A minibinder against a HEAT repeat protein from Chlamydiota

The surface that the binder covered was a mostly helical face of a HEAT repeat domain-containing protein from Chlamydiota, rich in acidic side chains, with hydrophobic and basic residues scattered among them. The binder, 84 residues long, lay against it with its first and second helices. All structures and binding effects here are model predictions, not experimental findings.

Target sequence: MPNRVSLLIDILLDKTAREDERHDAAMDIGEFNDDRALNALVRLASDPNEDNIVLDVCGESIAEILVKRNELKKDILEKLDPIAKRTADAFIKEQRPDWQY

Starting binder: DRERRRRRRGRLFELRIIYLIVLKRLHRAEREGGDEDEIEEIKYLVELLKSFINAFLQSDDEEEQQEILDKARELFEDFMEANQ

Modelled complex:
């Protein structure tokens, strides 16, 4: 069976794909605890030239994955564009106030 | 504080969903060969909503954030009524 995560990564990294498809892919991929998904999200969310909406959604999805892993990775969060980082930080602080970062 | 961050996140999420619904309607209309004047009106709304999201992302003012969402909700309600 084709891996849905691989399909979502292909869409997300294709800057010529339709905007709604990239937006959906960024939202959907956050449900998968997958290293390749996280790496793709971080790559995009670290690009200051990326669309602000994509940055915001990627930041949320990165944070969702980190919470699912029960693993705070400050080094990842510090690489992100400010827009993505603000969203990721807010999500983590809301979902895991016990992490106190 | 935590509650302020939660409210901002909720508002931003709703605004993004409004944008995505309208954007999907645009792509459906383009795919099905809809009336070109209607497609141009939807394109205008898509661009306006995108500008709202960008303004929201740059805002630190909760009242401004709420006002942006309120405007988006009004446009969305009008859009949904016109396209039923």
């Amino acid at each position: 069976m084709p891996n849905r995560v691989s399909l979502l990564i292909d869409i997300l990294l294709d800057k010529t794909a339709r905007e709604d498809e990239r937006h959906d892919a960024a939202m959907d991929i956050g449900e998968f605890n997958d290293d390749r998904a996280l790496n793709a999200l971080v790559r995009l969310a670290s690009d200051p030239n990326e669309d602000n909406i994509v940055l915001d959604v990627c930041g949320e999805s990165i944070a969702e994955i980190l919470v699912k892993r029960n693993e705070l990775k400050k080094d990842i969060l510090e690489k992100l564009d400010p827009i993505a980082k603000r969203t990721a930080d807010a999500f983590i602080k809301e979902q895991r106030p016990d992490w106190q970062y | 504080d935590r509650e302020r961050r939660r409210r901002r996140r909720g508002r931003l999420f709703e605004l993004r969903i409004i944008y995505l619904i309208v954007l999907k309607r645009l792509h459906r209309a383009e795919r099905e060969g809809g009336d070109e004047d209607e497609i141009e009106e939807i394109k205008y709304l898509v661009e306006l909503l995108k500008s709202f999201i960008n303004a929201f992302l740059q805002s630190d003012d909760e009242e401004e954030q709420q006002e942006i969402l309120d405007k988006a909700r009004e446009l969305f309600e009008d859009f949904m009524e016109a396209n039923q």

1. Following H27->Y and Q58->H, the target was predicted to be bound far better than by the starting design, and both mutations were kept. In the binder's first helix, H27 had rested against target R18 and D20, hydrogen bonding to the latter; the tyrosine retained only R18. In the second helix, H58 grazed target N52 and I83, where glutamine had made no lasting contact. Binder K24 also gained a salt bridge to target D20. These modest shifts hardly explain so large a gain, and neither mutation can be credited alone.

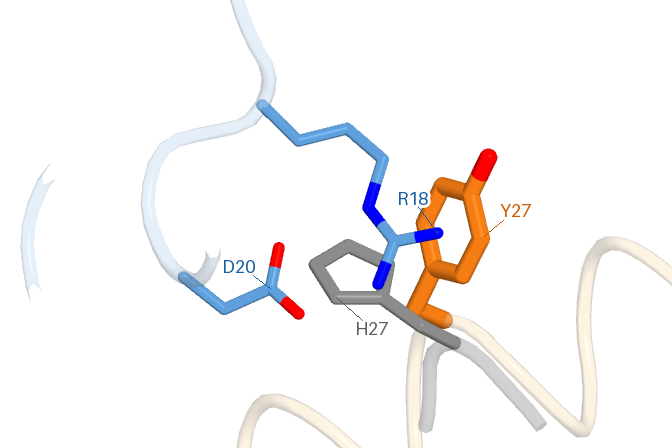
H27->Y beside target R18 and D20, with the old side chain gray, the new one orange and target residues blue. Dashes in these pictures mark polar contacts in a single prediction; the discussion ignores those that don't recur across predictions.

2. Carrying F13->W, the candidate was probably a weaker binder than the best design so far, and it was dropped. Either ring at this first-helix position only brushed target M27, while binder L12 lost its packing on target D56. The bulkier indole may have disturbed its neighbours without reaching anything useful.

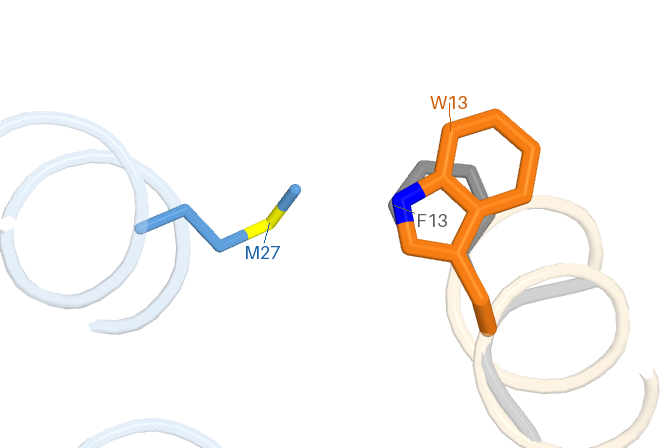
F13->W near target M27.

3. Y27->V was evaluated next, and the resulting binder was predicted to be about as tight as the best design so far, which stayed in place. Valine gave up the contact with target R18, and the binder settled in a different pose. The tyrosine thus seemed dispensable, although the altered pose clouds the comparison.

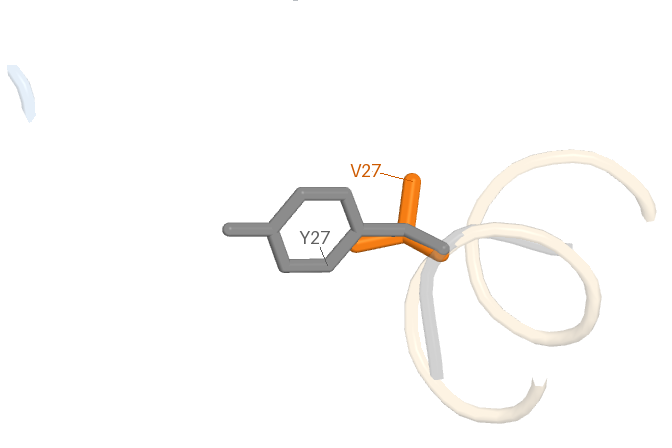
Y27->V, with the old binder laid onto the new pose and no target residue close enough to draw.

4. With R2->Q and R5->A, the target was expected to be bound better, and this became the best design so far. At the start of the first helix, Q2 preserved the hydrogen bond to the backbone of target E94 and the contact with P97, while A5 still lay against target A90 and K93. Both now packed on target E94 too, and binder R9 added packing on target E60 and E94. Thinning the arginine cluster near target K93 may have eased repulsion or crowding, though the mutations were not tested separately.

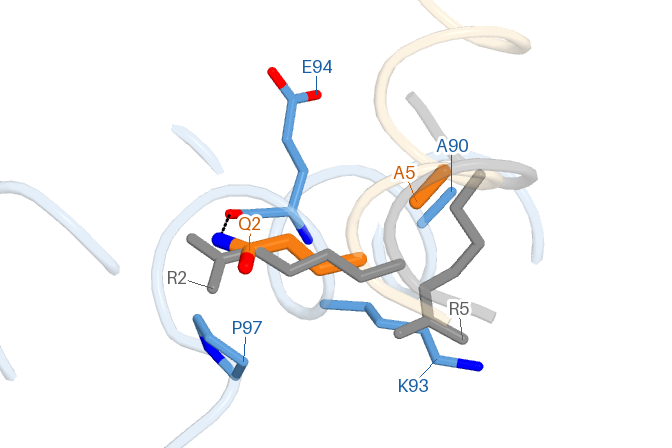
R2->Q and R5->A with target A90, K93, E94 and P97.

5. Carrying R8->W, the candidate was probably a stronger binder than the best design so far, and it took over that role. The arginine, in the first helix, had sat close to the like charge of target R86. Tryptophan instead lay across target R86, T87 and A90, plausibly replacing repulsion with a broad contact, since an indole suits both arginine and small aliphatic groups. Some packing was lost elsewhere, but binder R9 reached target A90 and binder Y27 hydrogen bonded to the backbone of target E19.

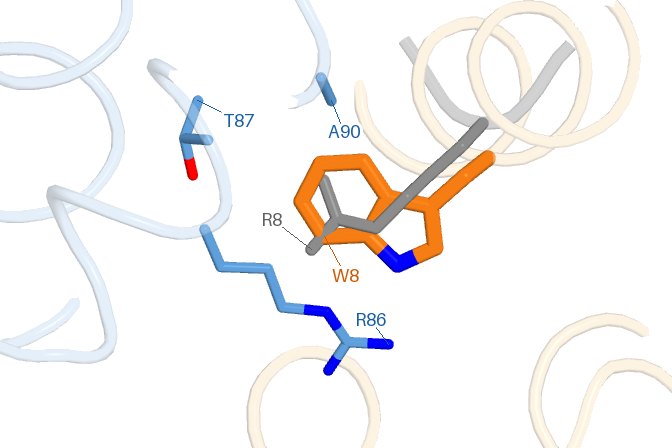
R8->W with target R86, T87 and A90.

6. The pair L20->I and F56->L gave a binder modelled to be about as tight as the best design so far, and was not adopted. Isoleucine in the first helix covered target D20 and H23 as leucine had, and position 56 in the second remained at the fringe of target R86. The salt bridges from binder R6 to target E94 and binder K50 to target D51 disappeared at no evident cost.

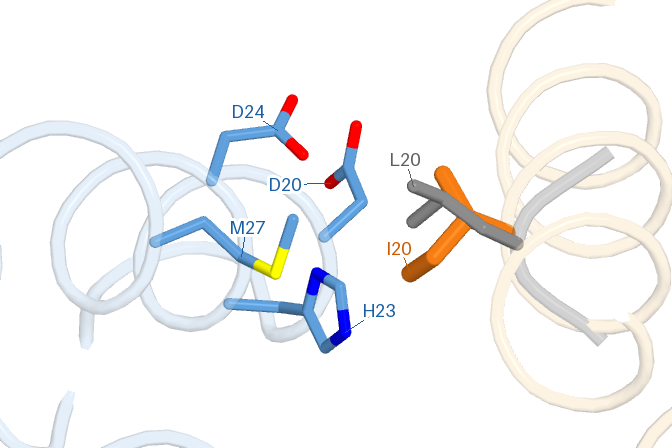
L20->I with target D20, H23, D24 and M27.

7. Following W8->R and L12->I, the target was predicted to be bound worse than by the best design so far, so both were discarded. The restored arginine again faced target R86, and the packing on R86, T87 and A90 was gone. One turn along, position 12 stayed marginal to target D56. Given candidate 5, losing the tryptophan was the likely cause, though the isoleucine may have contributed.

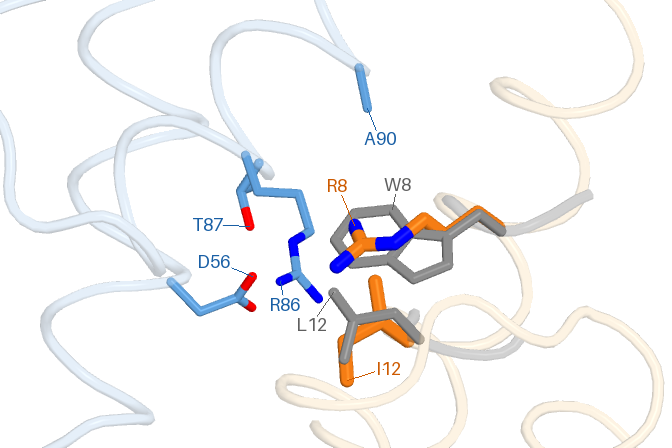
W8->R and L12->I with target D56, R86, T87 and A90.

8. Carrying N54->K and L57->A, the candidate was probably a weaker binder than the best design so far, and it was set aside. In the second helix, lysine lost the asparagine's hydrogen bond to target N52. Alanine kept a backbone hydrogen bond to target R86 but was too short for the leucine's contacts with target N52, D56 and I83. Binder R16 and K50 also lost salt bridges, to target D56 and D51 respectively. Either mutation could have been responsible.

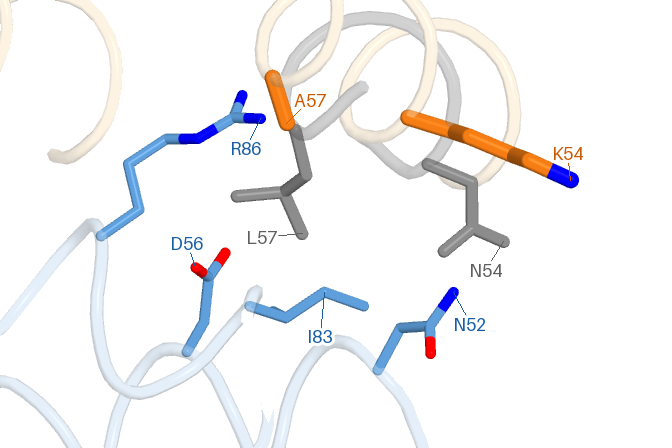
N54->K and L57->A with target N52, D56, I83 and R86.

9. When E81->A was evaluated, the computed binding was about as tight as that of the best design so far, and the glutamate stayed. This position in the binder's third helix had no persistent contact with the target in either form, which fits the indifference.

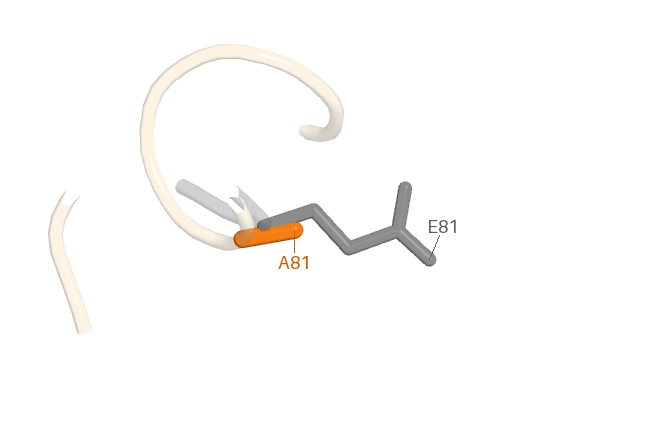
E81->A, with no target residue close enough to draw.

10. After K50->H, the target was expected to be bound far worse than by the best design so far, and the mutation was rejected. From the second helix, the lysine had bridged target E19 and D51 and leaned on target I53. Histidine, shorter and mostly neutral, did none of this. Even the distant binder Q2, A5 and W8 lost contacts, suggesting that the lysine helped seat the whole binder.

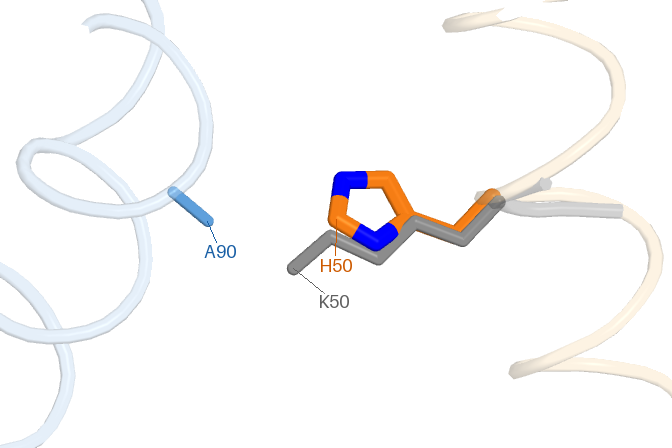
K50->H, with the old binder laid onto the new pose and target A90 drawn.

11. Carrying I53->R, the candidate was probably a far weaker binder than the best design so far, and it went no further. Binder I53, in the second helix, had packed against the target's own I53; with arginine, no reliable pose emerged. Despite the acids nearby, a long charged side chain apparently could not replace this hydrophobic contact.

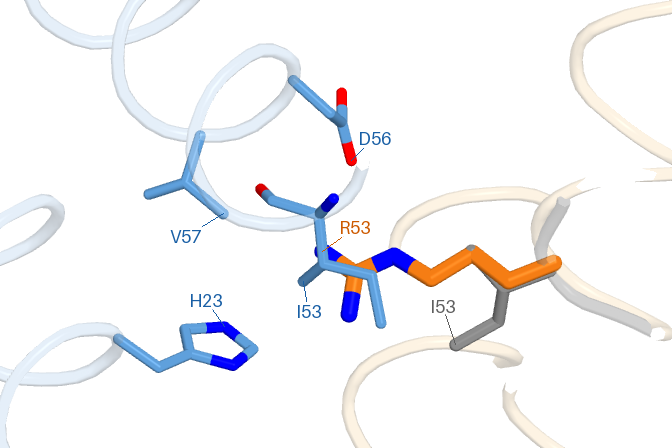
I53->R laid onto the earlier design's pose, with target H23, I53, D56 and V57.

12. D1->E and L23->I were evaluated together, and the result was predicted to bind about as tightly as the best design so far, which was retained. The binder's first residue just skimmed target K93 either way. In the first helix, isoleucine sat more loosely on target E19 and D20 than leucine had, and binder Y19 and Y27 lost some contact with target E19. That much loosening seemed tolerable.

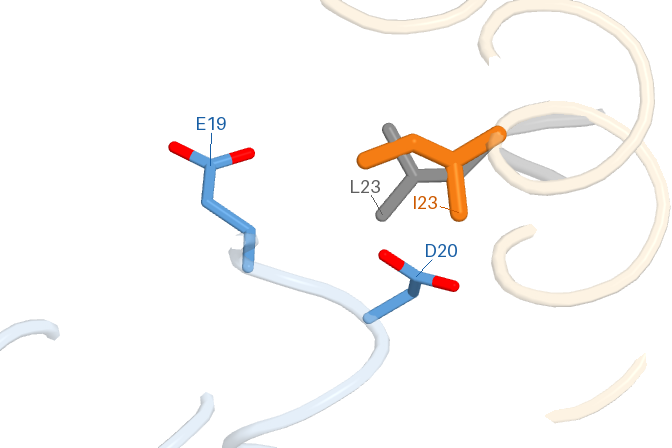
L23->I with target E19 and D20.

13. Following Y19->R and L23->D, the target was predicted to be bound far worse than by the best design so far, and neither was kept. In the first helix, Y19 had hydrogen bonded to target E19 and packed on it and target I53, while L23 covered target E19 and D20. The candidate could not be placed with confidence. Aspartate facing carboxylates and arginine beside target I53 were both plausible liabilities, but their effects could not be separated.

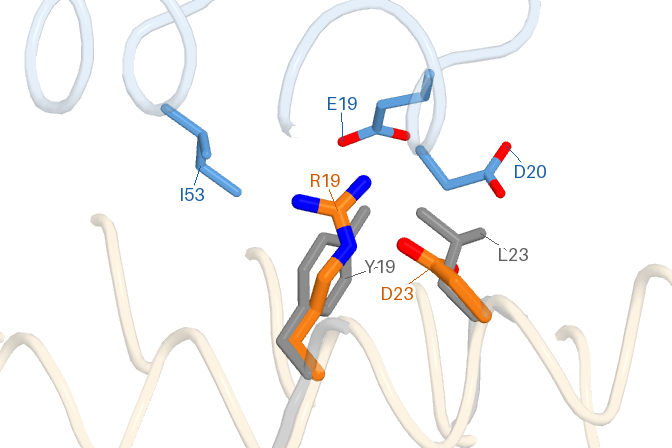
Y19->R and L23->D laid onto the earlier design's pose, with target E19, D20 and I53.

14. Carrying L57->K, the candidate was probably a far weaker binder than the best design so far, so leucine remained. The pose changed, and the lysine formed a salt bridge with target E60 in place of the leucine's contacts with target N52, D56, I83 and R86. Together with candidate 8, this suggested a need for hydrophobic bulk that a new ion pair could not meet.

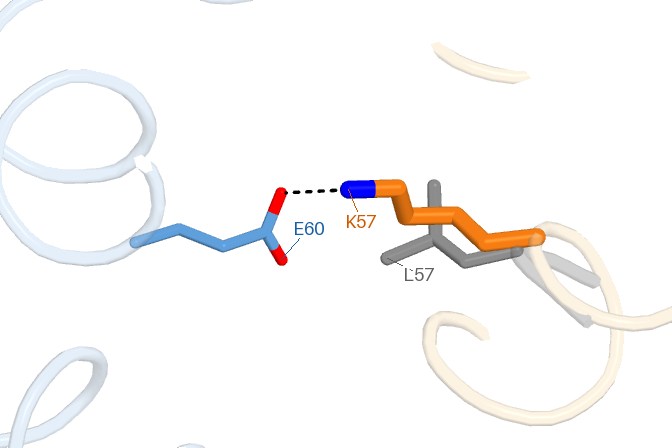
L57->K, with the old binder laid onto the new pose and target E60 drawn.

15. The combination of L12->Y and R16->S gave a binder computed to be far looser than the best design so far, and was abandoned. Tyrosine made firmer contact with target D56. Serine, however, lost everything the arginine had done from the middle of the first helix: salt bridges to target D56 and E60, and packing on target H23 and V57. That loss was the likelier cause, although crowding by the tyrosine could not be excluded.

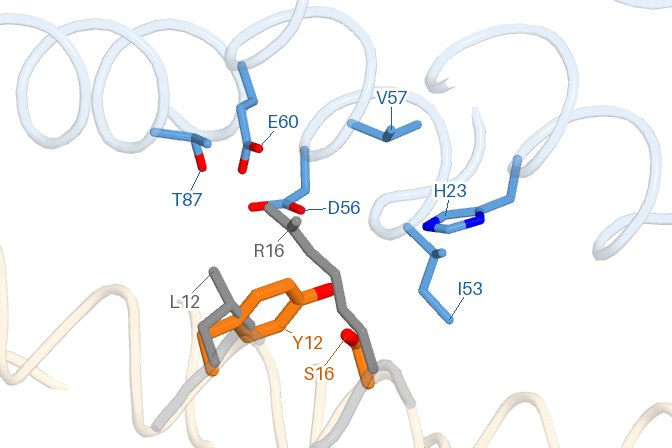
L12->Y and R16->S with target H23, I53, D56, V57, E60 and T87.

16. With R16->K, the target was expected to be bound about as well as by the best design so far, and arginine was retained. Lysine held the salt bridge to target D56 while giving up target E60, H23 and V57. A positive charge reaching D56 therefore seemed to supply most of what this position needed.

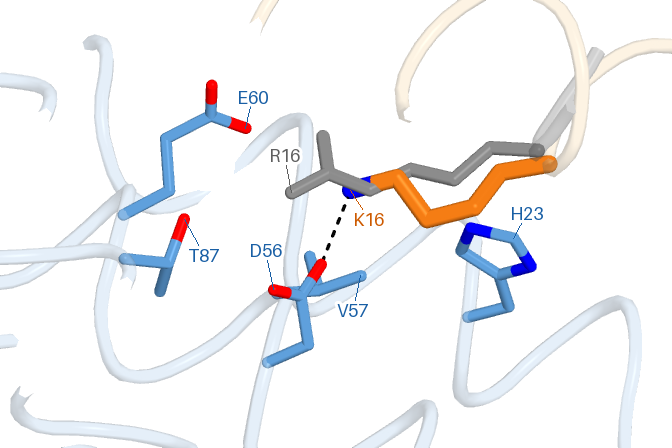
R16->K with target H23, D56, V57, E60 and T87.

17. Carrying R9->Y and N54->L, the candidate was probably a weaker binder than the best design so far, and it was not taken forward. In the first helix, tyrosine still touched target F91 and hydrogen bonded to target E60, but lacked the arginine's salt bridges to E60 and E94. Leucine lay against target N52 without the asparagine's hydrogen bond. Both mutations traded away polar interactions, and either may have mattered.

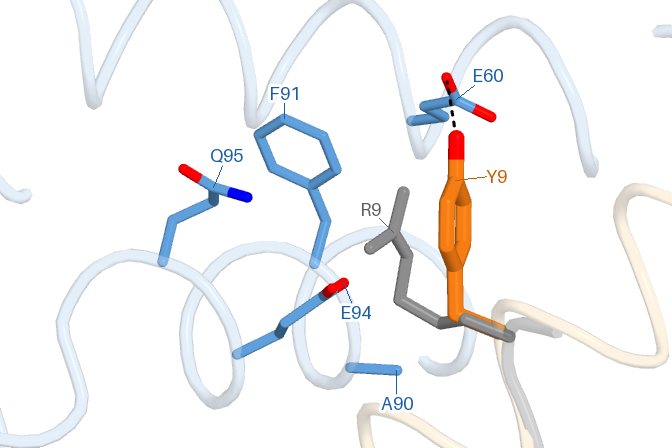
R9->Y with target E60, A90, F91, E94 and Q95.

The best design overall was candidate 5, which carried R2->Q, R5->A, R8->W, H27->Y and Q58->H. It was predicted to bind far better than the starting design, with a confidently modelled interface.

Final binder: DQERARRWRGRLFELRIIYLIVLKRLYRAEREGGDEDEIEEIKYLVELLKSFINAFLHSDDEEEQQEILDKARELFEDFMEANQ

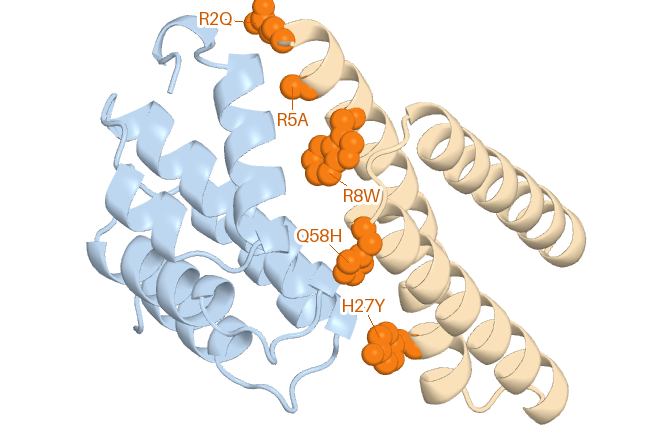
The final complex, with the target pale blue, the binder pale orange and side chains that differ from the start as orange spheres.

For this target, the predictions favored positive charge placed directly against acids: binder K50 at target E19 and D51, arginine or lysine at binder position 16 against target D56, and probably binder R9 between target E60 and E94. They also favored hydrophobic side chains among those charges, namely binder I53 on target I53, binder L57 by target I83, and binder W8 across target R86, T87 and A90. Support for binder Y19, an aliphatic residue at 23, N54, and the Q2 and A5 pair came only from joint mutations. They disfavored basic residues at binder positions 8, 53 and 57, histidine at 50, tryptophan at 13, and probably an acid facing target E19 and D20.